# Side-chain swaps in a minibinder against a DUF1330 protein

The target is a DUF1330 domain-containing protein from Alphaproteobacteria.

Target sequence: MPAYLISQGTVKDPERMQAYRAAVVPLIAKFEGRYIVRRGKVEVLEGQHDGRSVTIHEFPSIEAIHAFWESPEYASIKDLRLGAADLDLWAVEGV

Starting binder sequence: SEEDLKEEYQIRAARAYVKAMKTDDPAAKRRFARESLEYLDKLRGDPLLKFYEKYIAELERVLQ

Predicted starting complex, target first:
């Protein structure tokens, strides 16, 4: 079953976030993730949303997301964004 | 934007790289490797290229 890594965030340091994104792109591809929404604008149809853009990566499974997240390579890359953005990230299994 | 375009090149380069590493057909492998390097070449002169040095070396080895 495919799974989705969903993220929202506020960039504090654009240059450092550009470095983070450059480093993480090939790693996501290595773990078979692909961008299906890239900093998409949210249109509220009902309820409330805080206005932050949304990024969604599709992975072949929830296990693939965990493998990516827990990889030694990601641990190093994650440090690049420390203090550069406030990110919320979720992993959600699809059907 | 210029940042969005650079990110698109990185994404396309990474996808082509993974295809090159996964295929065993030598002709297809070379095609994917060339595609990946062509996208990375669009980033020529950008400091972001330092994050791709290992990948570039692997891709060039495929094409030798």
């Amino acid at each position: 079953m495919p799974a989705y890594l969903i993220s929202q965030g506020t960039v504090k340091d654009p240059e450092r976030m550009q470095a983070y994104r450059a480093a993480v792109v090939p790693l996501i591809a290595k773990f078979e993730g692909r961008y299906i929404v890239r900093r998409g604008k949210v249109e509220v149809l009902e309820g409330q949303h805080d206005g932050r853009s949304v990024t969604i990566h599709e992975f072949p499974s929830i296990e693939a997301i965990h493998a990516f997240w827990e990889s030694p390579e990601y641990a190093s890359i994650k440090d690049l964004r420390l203090g550069a953005a406030d990110l919320d990230l979720w992993a959600v299994e699809g059907v | 934007s210029e940042e969005d375009l650079k990110e698109e090149y990185q994404i396309r380069a990474a996808r082509a790289y993974v295809k090159a590493m996964k295929t065993d057909d030598p002709a297809a492998k070379r095609r994917f490797a060339r595609e990946s390097l062509e996208y990375l070449d669009k980033l020529r002169g950008d400091p972001l290229l330092k994050f791709y040095e290992k990948y570039i070396a692997e891709l060039e080895r495929v094409l030798q």

Every structure and outcome described here comes from computation, and none has been measured.

## Step 1: I11L

Replacing I11 with leucine in the binder's first helix is predicted to be harmful. The isoleucine rests against target V25, Y35 and R38, whereas the leucine variant cannot be placed on the target with confidence, so its contacts are unknown. The two side chains match in size and are both hydrophobic, which suggests that the position of the branch matters here. The starting design remains the parent, the design on which the next swap is made.

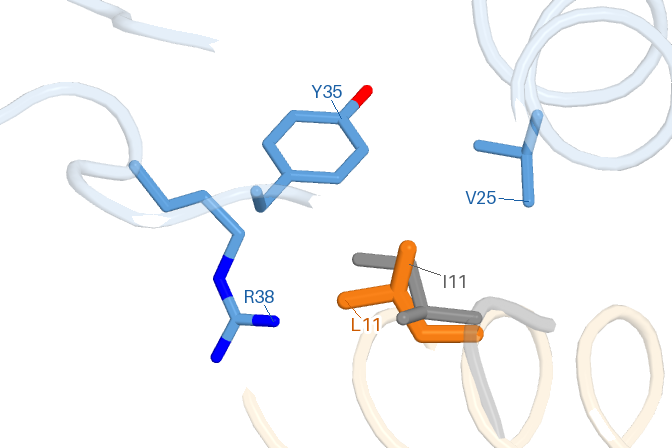
Binder swap I11L, with the old side chain in gray, the new one in orange and target V25, Y35 and R38 in blue. These views use one predicted model apiece and draw its polar contacts as dashes; the text follows the consensus of the predictions, so the two can differ.

## Step 2: E7W

E7W, one turn earlier in the same helix, leaves predicted binding about the same. The glutamate lies against target R38 and forms salt bridges with R38 and R39. Tryptophan cannot pair charges, but it spreads over target R21, Y35, R38 and R39, while binder E3 picks up a salt bridge to R39. These new contacts may offset what is lost. The swap is not kept.

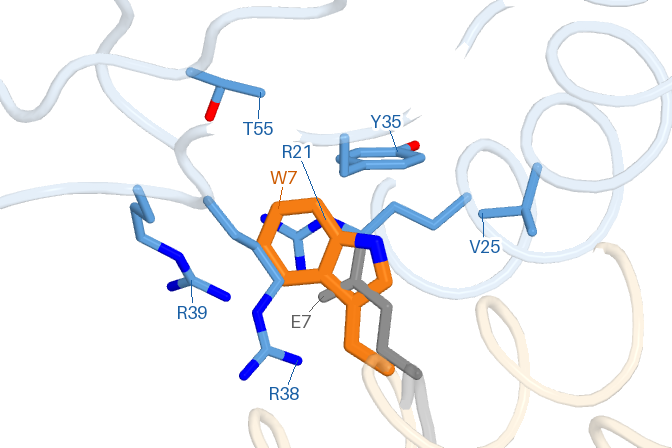
Binder swap E7W beside target R21, V25, Y35, R38, R39 and T55.

## Step 3: L48K

L48K, in the binder's third helix, brings a large predicted gain. Leucine touches Q18 and A22 on a target helix, and lysine touches the same residues, so the contacts do not explain the result. In general, lysine can pack with its hydrocarbon stem while leaving its charged tip in water, which may suit this spot. The L48K design becomes the parent.

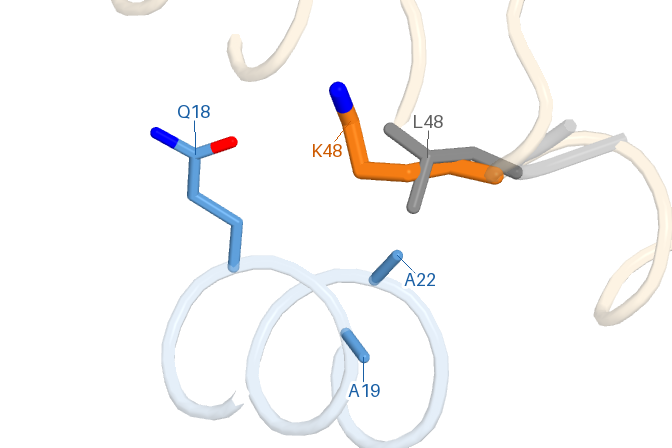
Binder swap L48K with target Q18, A19 and A22.

## Step 4: Q10N

Computed binding goes down sharply with Q10N, which shortens a first-helix side chain by one carbon. Glutamine sits against target A22. Asparagine instead hydrogen-bonds to the backbone of A22 and touches target V25. Elsewhere, binder D4 loses its backbone hydrogen bond to target R38, and binder F51 trades target A19 and L80 for P26. The shorter amide may satisfy its new partner only by shifting the binder, at a cost to distant contacts. The parent keeps Q10.

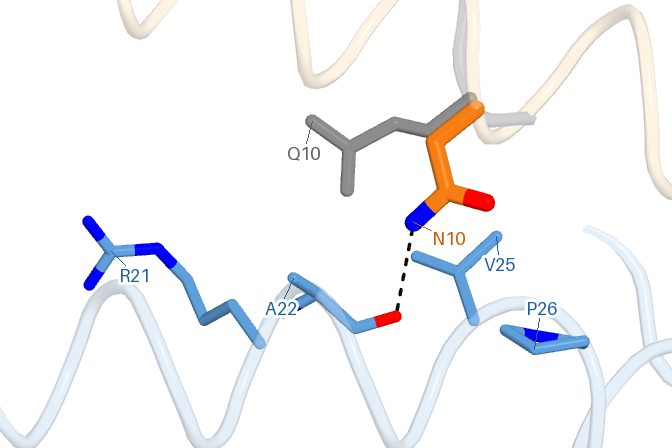
Binder swap Q10N near target R21, A22, V25 and P26.

## Step 5: I11E

Putting a charge into the first helix with I11E causes a large predicted loss. Where isoleucine covers target V25, Y35 and R38, glutamate touches Y35, hydrogen-bonds to its backbone and forms a salt bridge with R38, but leaves V25. Target R38 also loses its hydrogen bond with binder D4 and its salt bridge with binder E7, and binder Q10 parts from target A22.

The new polar contacts probably cannot repay the lost packing and the cost of taking a carboxylate out of water. Together with I11L, this suggests that both shape and hydrophobicity count. I11 stays.

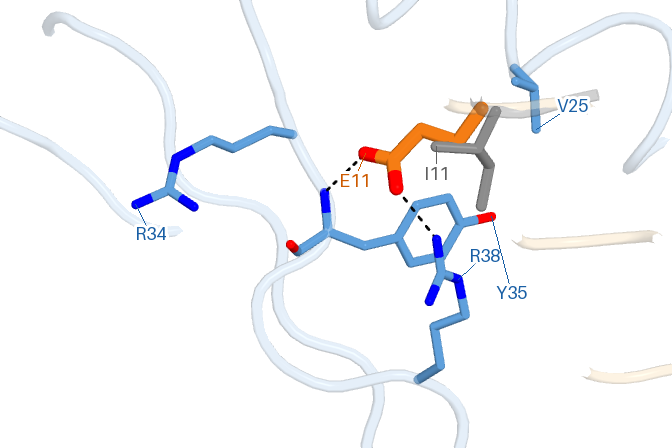
Binder swap I11E among target V25, R34, Y35 and R38.

## Step 6: E7L

Predicted binding is weaker with E7L in the first helix. The glutamate's salt bridges to target R38 and R39 disappear, and leucine only grazes those arginines and target V25. Binder D4 also loses its backbone hydrogen bond to R38. Unlike tryptophan, leucine seems to offer too little surface to make up for the missing charge. The parent is unchanged.

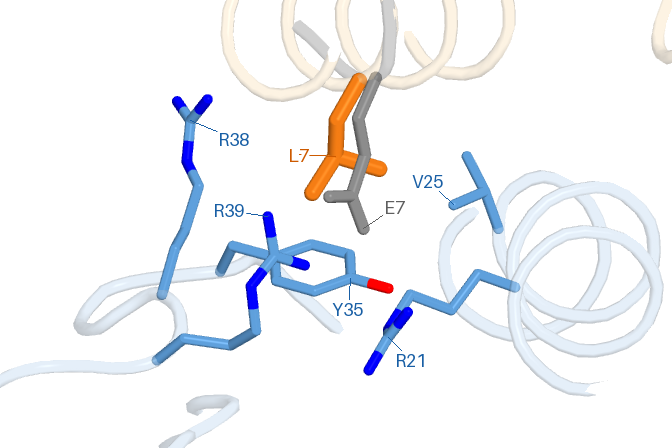
Binder swap E7L with target R21, V25, Y35, R38 and R39.

## Step 7: E7K

Reversing the charge at the same position, E7K, is predicted to be very harmful. Glutamate pairs with target R38 and R39, but the lysine variant yields no reliable bound arrangement from which to read contacts. Repulsion between lysine and those arginines is a reasonable inference, and would explain why this swap costs more than the uncharged leucine does. E7 is retained.

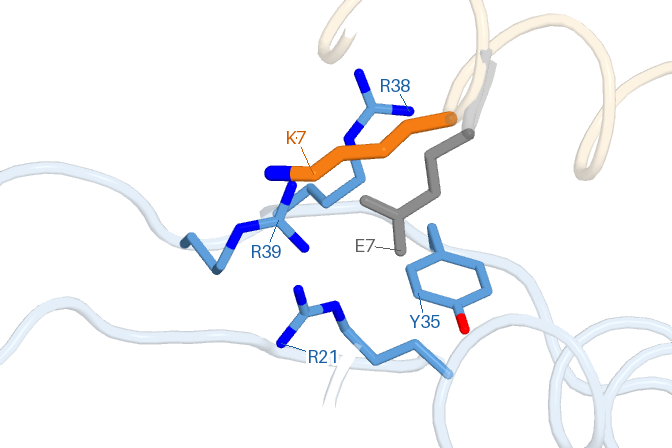
Binder swap E7K, with the variant laid onto the parent's pose, beside target R21, Y35, R38 and R39.

## Step 8: Q10M

With Q10M in the first helix, computed binding goes up by a wide margin. Methionine lies against target A22, just as glutamine does, so no new partner accounts for the gain. A plausible reason is chemical fit: methionine has a similar reach but ends in a nonpolar group, a better neighbor for alanine's methyl than an amide is. That reading also fits asparagine, which is both short and polar. The new parent carries Q10M and L48K.

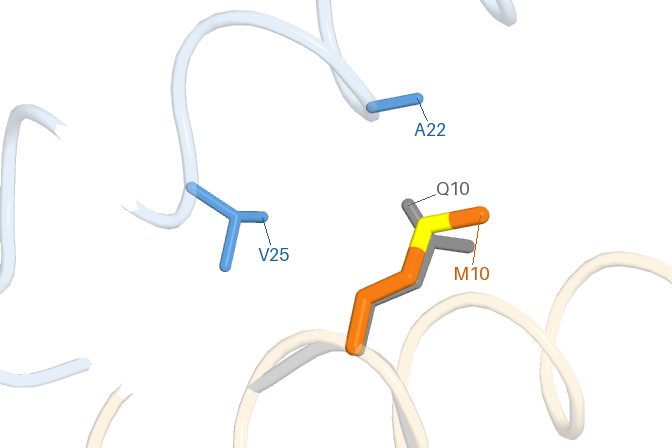
Binder swap Q10M next to target A22 and V25.

## Step 9: Y52F

Y52F removes a hydroxyl group from the binder's third helix, and the result is a predicted loss. Tyrosine hydrogen-bonds to the backbone of target A22 and leans on target A22 and P26. Phenylalanine keeps only the contact with P26. Since the side chains differ by the hydroxyl alone, its hydrogen bond probably helps hold the ring against the target helix. Y52 stays in the parent.

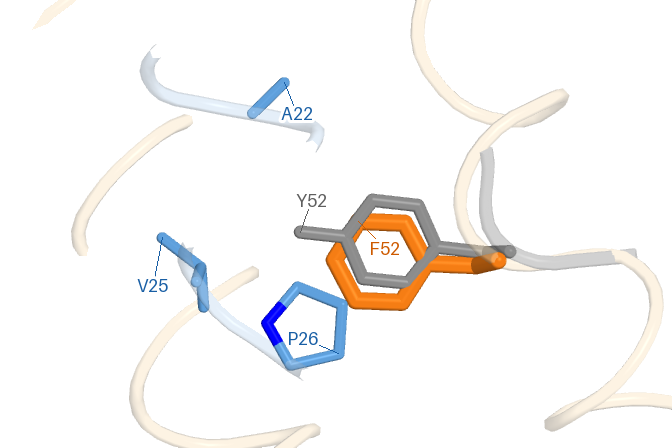
Binder swap Y52F with target A22, V25 and P26.

## Step 10: E7Y

The first-helix swap E7Y is predicted to be harmless, though it brings no gain. In this parent, glutamate touches target R38 and forms a salt bridge with R39. Tyrosine lies across target R21, A22 and R38 and hydrogen-bonds to the backbone of Q18. Binder D4 moves its salt bridge from target R39 to R38 and loses its backbone hydrogen bond, while binder E3 leaves target Q18.

As with tryptophan, a broad aromatic ring appears able to stand in for the charge pair. Note also that the D4 hydrogen bond, lost in several harmful swaps, can go without a net predicted penalty. The parent keeps E7.

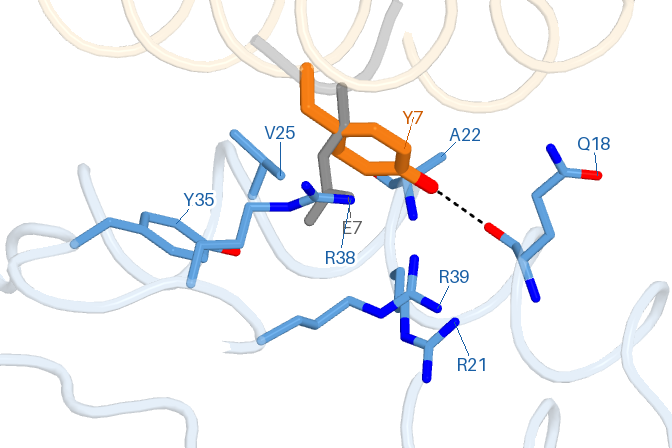
Binder swap E7Y among target Q18, R21, A22, V25, Y35, R38 and R39.

## Step 11: E3Q

E3Q, near the start of the first helix, makes no real difference to computed binding. Glutamate and glutamine both touch target Q18, so that contact seems not to need a charge. Nearby, binder E7 gains a salt bridge with target R21 and stops resting on R38, changes that may balance. The swap is not carried forward.

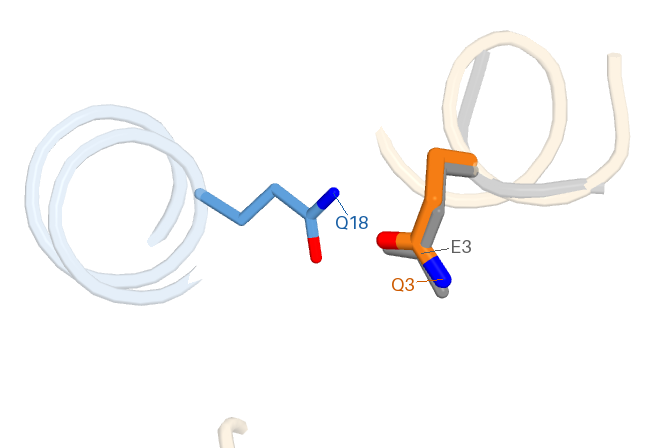
Binder swap E3Q beside target Q18.

## Step 12: F51I

F51I in the third helix weakens predicted binding. The phenylalanine ring spans target A19, A23 and L80. The smaller isoleucine touches target A22 and A23 and no longer reaches A19 or L80. Hydrophobic character alone is apparently not enough, and the reach of the ring is probably what serves this patch. The parent retains F51.

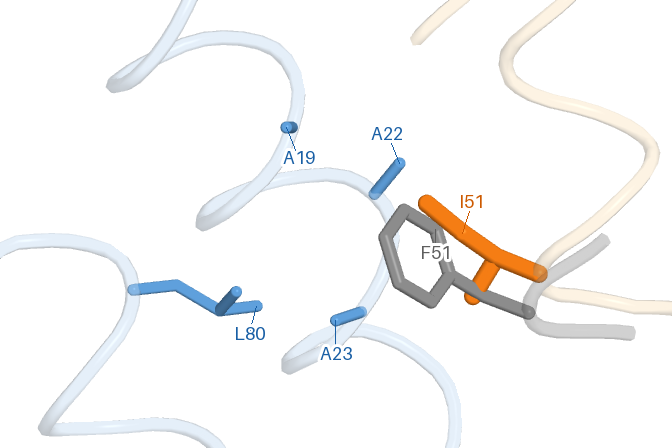
Binder swap F51I with target A19, A22, A23 and L80.

## Step 13: P26E

Computed binding holds steady with P26E, which changes the binder's own P26 in its second helix, not the target proline of the same number. Neither proline nor glutamate makes a lasting contact with the target, which probably explains why so different a side chain has so little effect. The parent stays as it is.

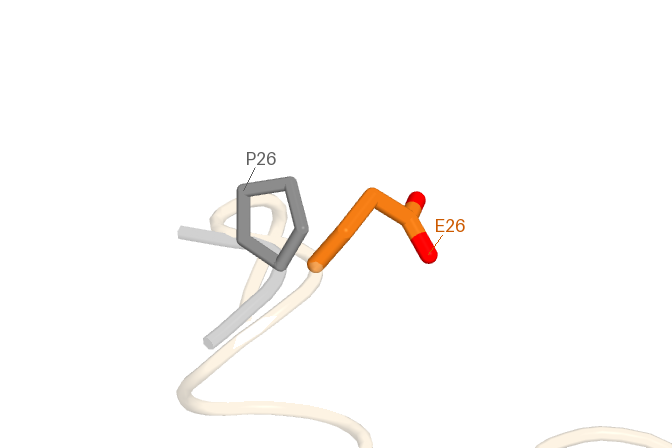
Binder swap P26E, with no target residue close enough to be drawn.

## Step 14: R31I

R31I, also in the binder's second helix, gives neither a predicted gain nor a predicted loss. The arginine has no consistent partner on the target, and isoleucine finds none. This suggests that the interface does not depend on the charge, though it says little about the binder's folding or solubility. The swap is set aside.

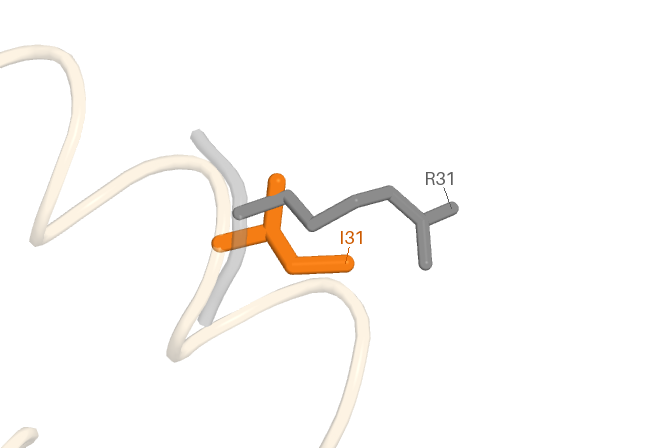
Binder swap R31I, with no target residue near enough to show.

## Step 15: R61E

The charge reversal R61E in the binder's third helix is predicted to be harmless. Neither side chain engages the target in a sustained way. Compare E7K, where the reversed charge replaces a partner of target arginines: the effect of a charge appears to depend on what it faces. The parent keeps R61.

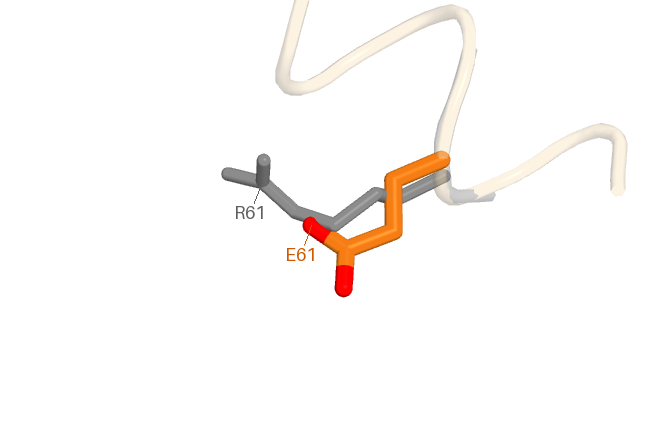
Binder swap R61E, with no target residue within drawing distance.

## Step 16: A14F

Enlarging a first-helix side chain with A14F leaves predicted binding essentially unchanged. Alanine sits against target V25 and P26, and phenylalanine keeps the same partners, while binder M10 gains a contact with V25. There seems to be room for a ring, but no net benefit from the extra bulk. The swap is not adopted.

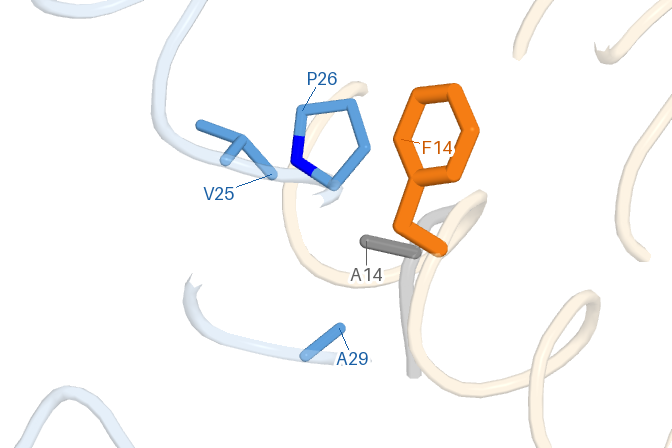
Binder swap A14F next to target V25, P26 and A29.

## The final design

The best design is the parent formed in step 8, which differs from the start by Q10M and L48K. Its predicted binding is much stronger than that of the starting design, and its interface is modelled with confidence.

Final binder sequence: SEEDLKEEYMIRAARAYVKAMKTDDPAAKRRFARESLEYLDKLRGDPKLKFYEKYIAELERVLQ

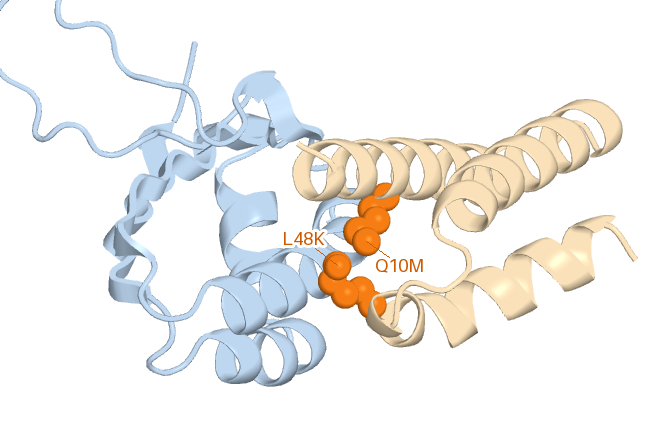
The whole final complex, with the target in pale blue, the binder in pale orange and the changed binder side chains, M10 and K48, as orange spheres.

## What this target wants from a binder

The predictions favor a binder whose first and third helices cover the target's helical face from Q18 to A29. Around target A22, they favor long, flexible side chains: methionine at binder position 10 and lysine at 48, although the contacts leave the reasons open. They also favor isoleucine at 11 against target V25, Y35 and R38, phenylalanine at 51 reaching target A19, A23 and L80, and tyrosine at 52 with its hydroxyl on the backbone of target A22.

Beside that face, target R38 and R39 meet the acidic binder residues D4, E7 and E8. Position 7 does about equally well with glutamate, tryptophan or tyrosine. Binder D4, E8, V18, K22 and Y55 all contact the target but are never swapped, so their preferences are untested. Binder positions 3 and 14 tolerate the swaps tried, as do 26, 31 and 61 outside the interface.

The predictions disfavor lysine or leucine at binder position 7, the short amide of asparagine at 10, leucine or glutamate at 11, isoleucine in place of the ring at 51, and removal of the hydroxyl at 52. They also caution against judging a swap by a new hydrogen bond or salt bridge alone, since Q10N and I11E each add polar contacts, disturb existing ones and end in a large predicted loss.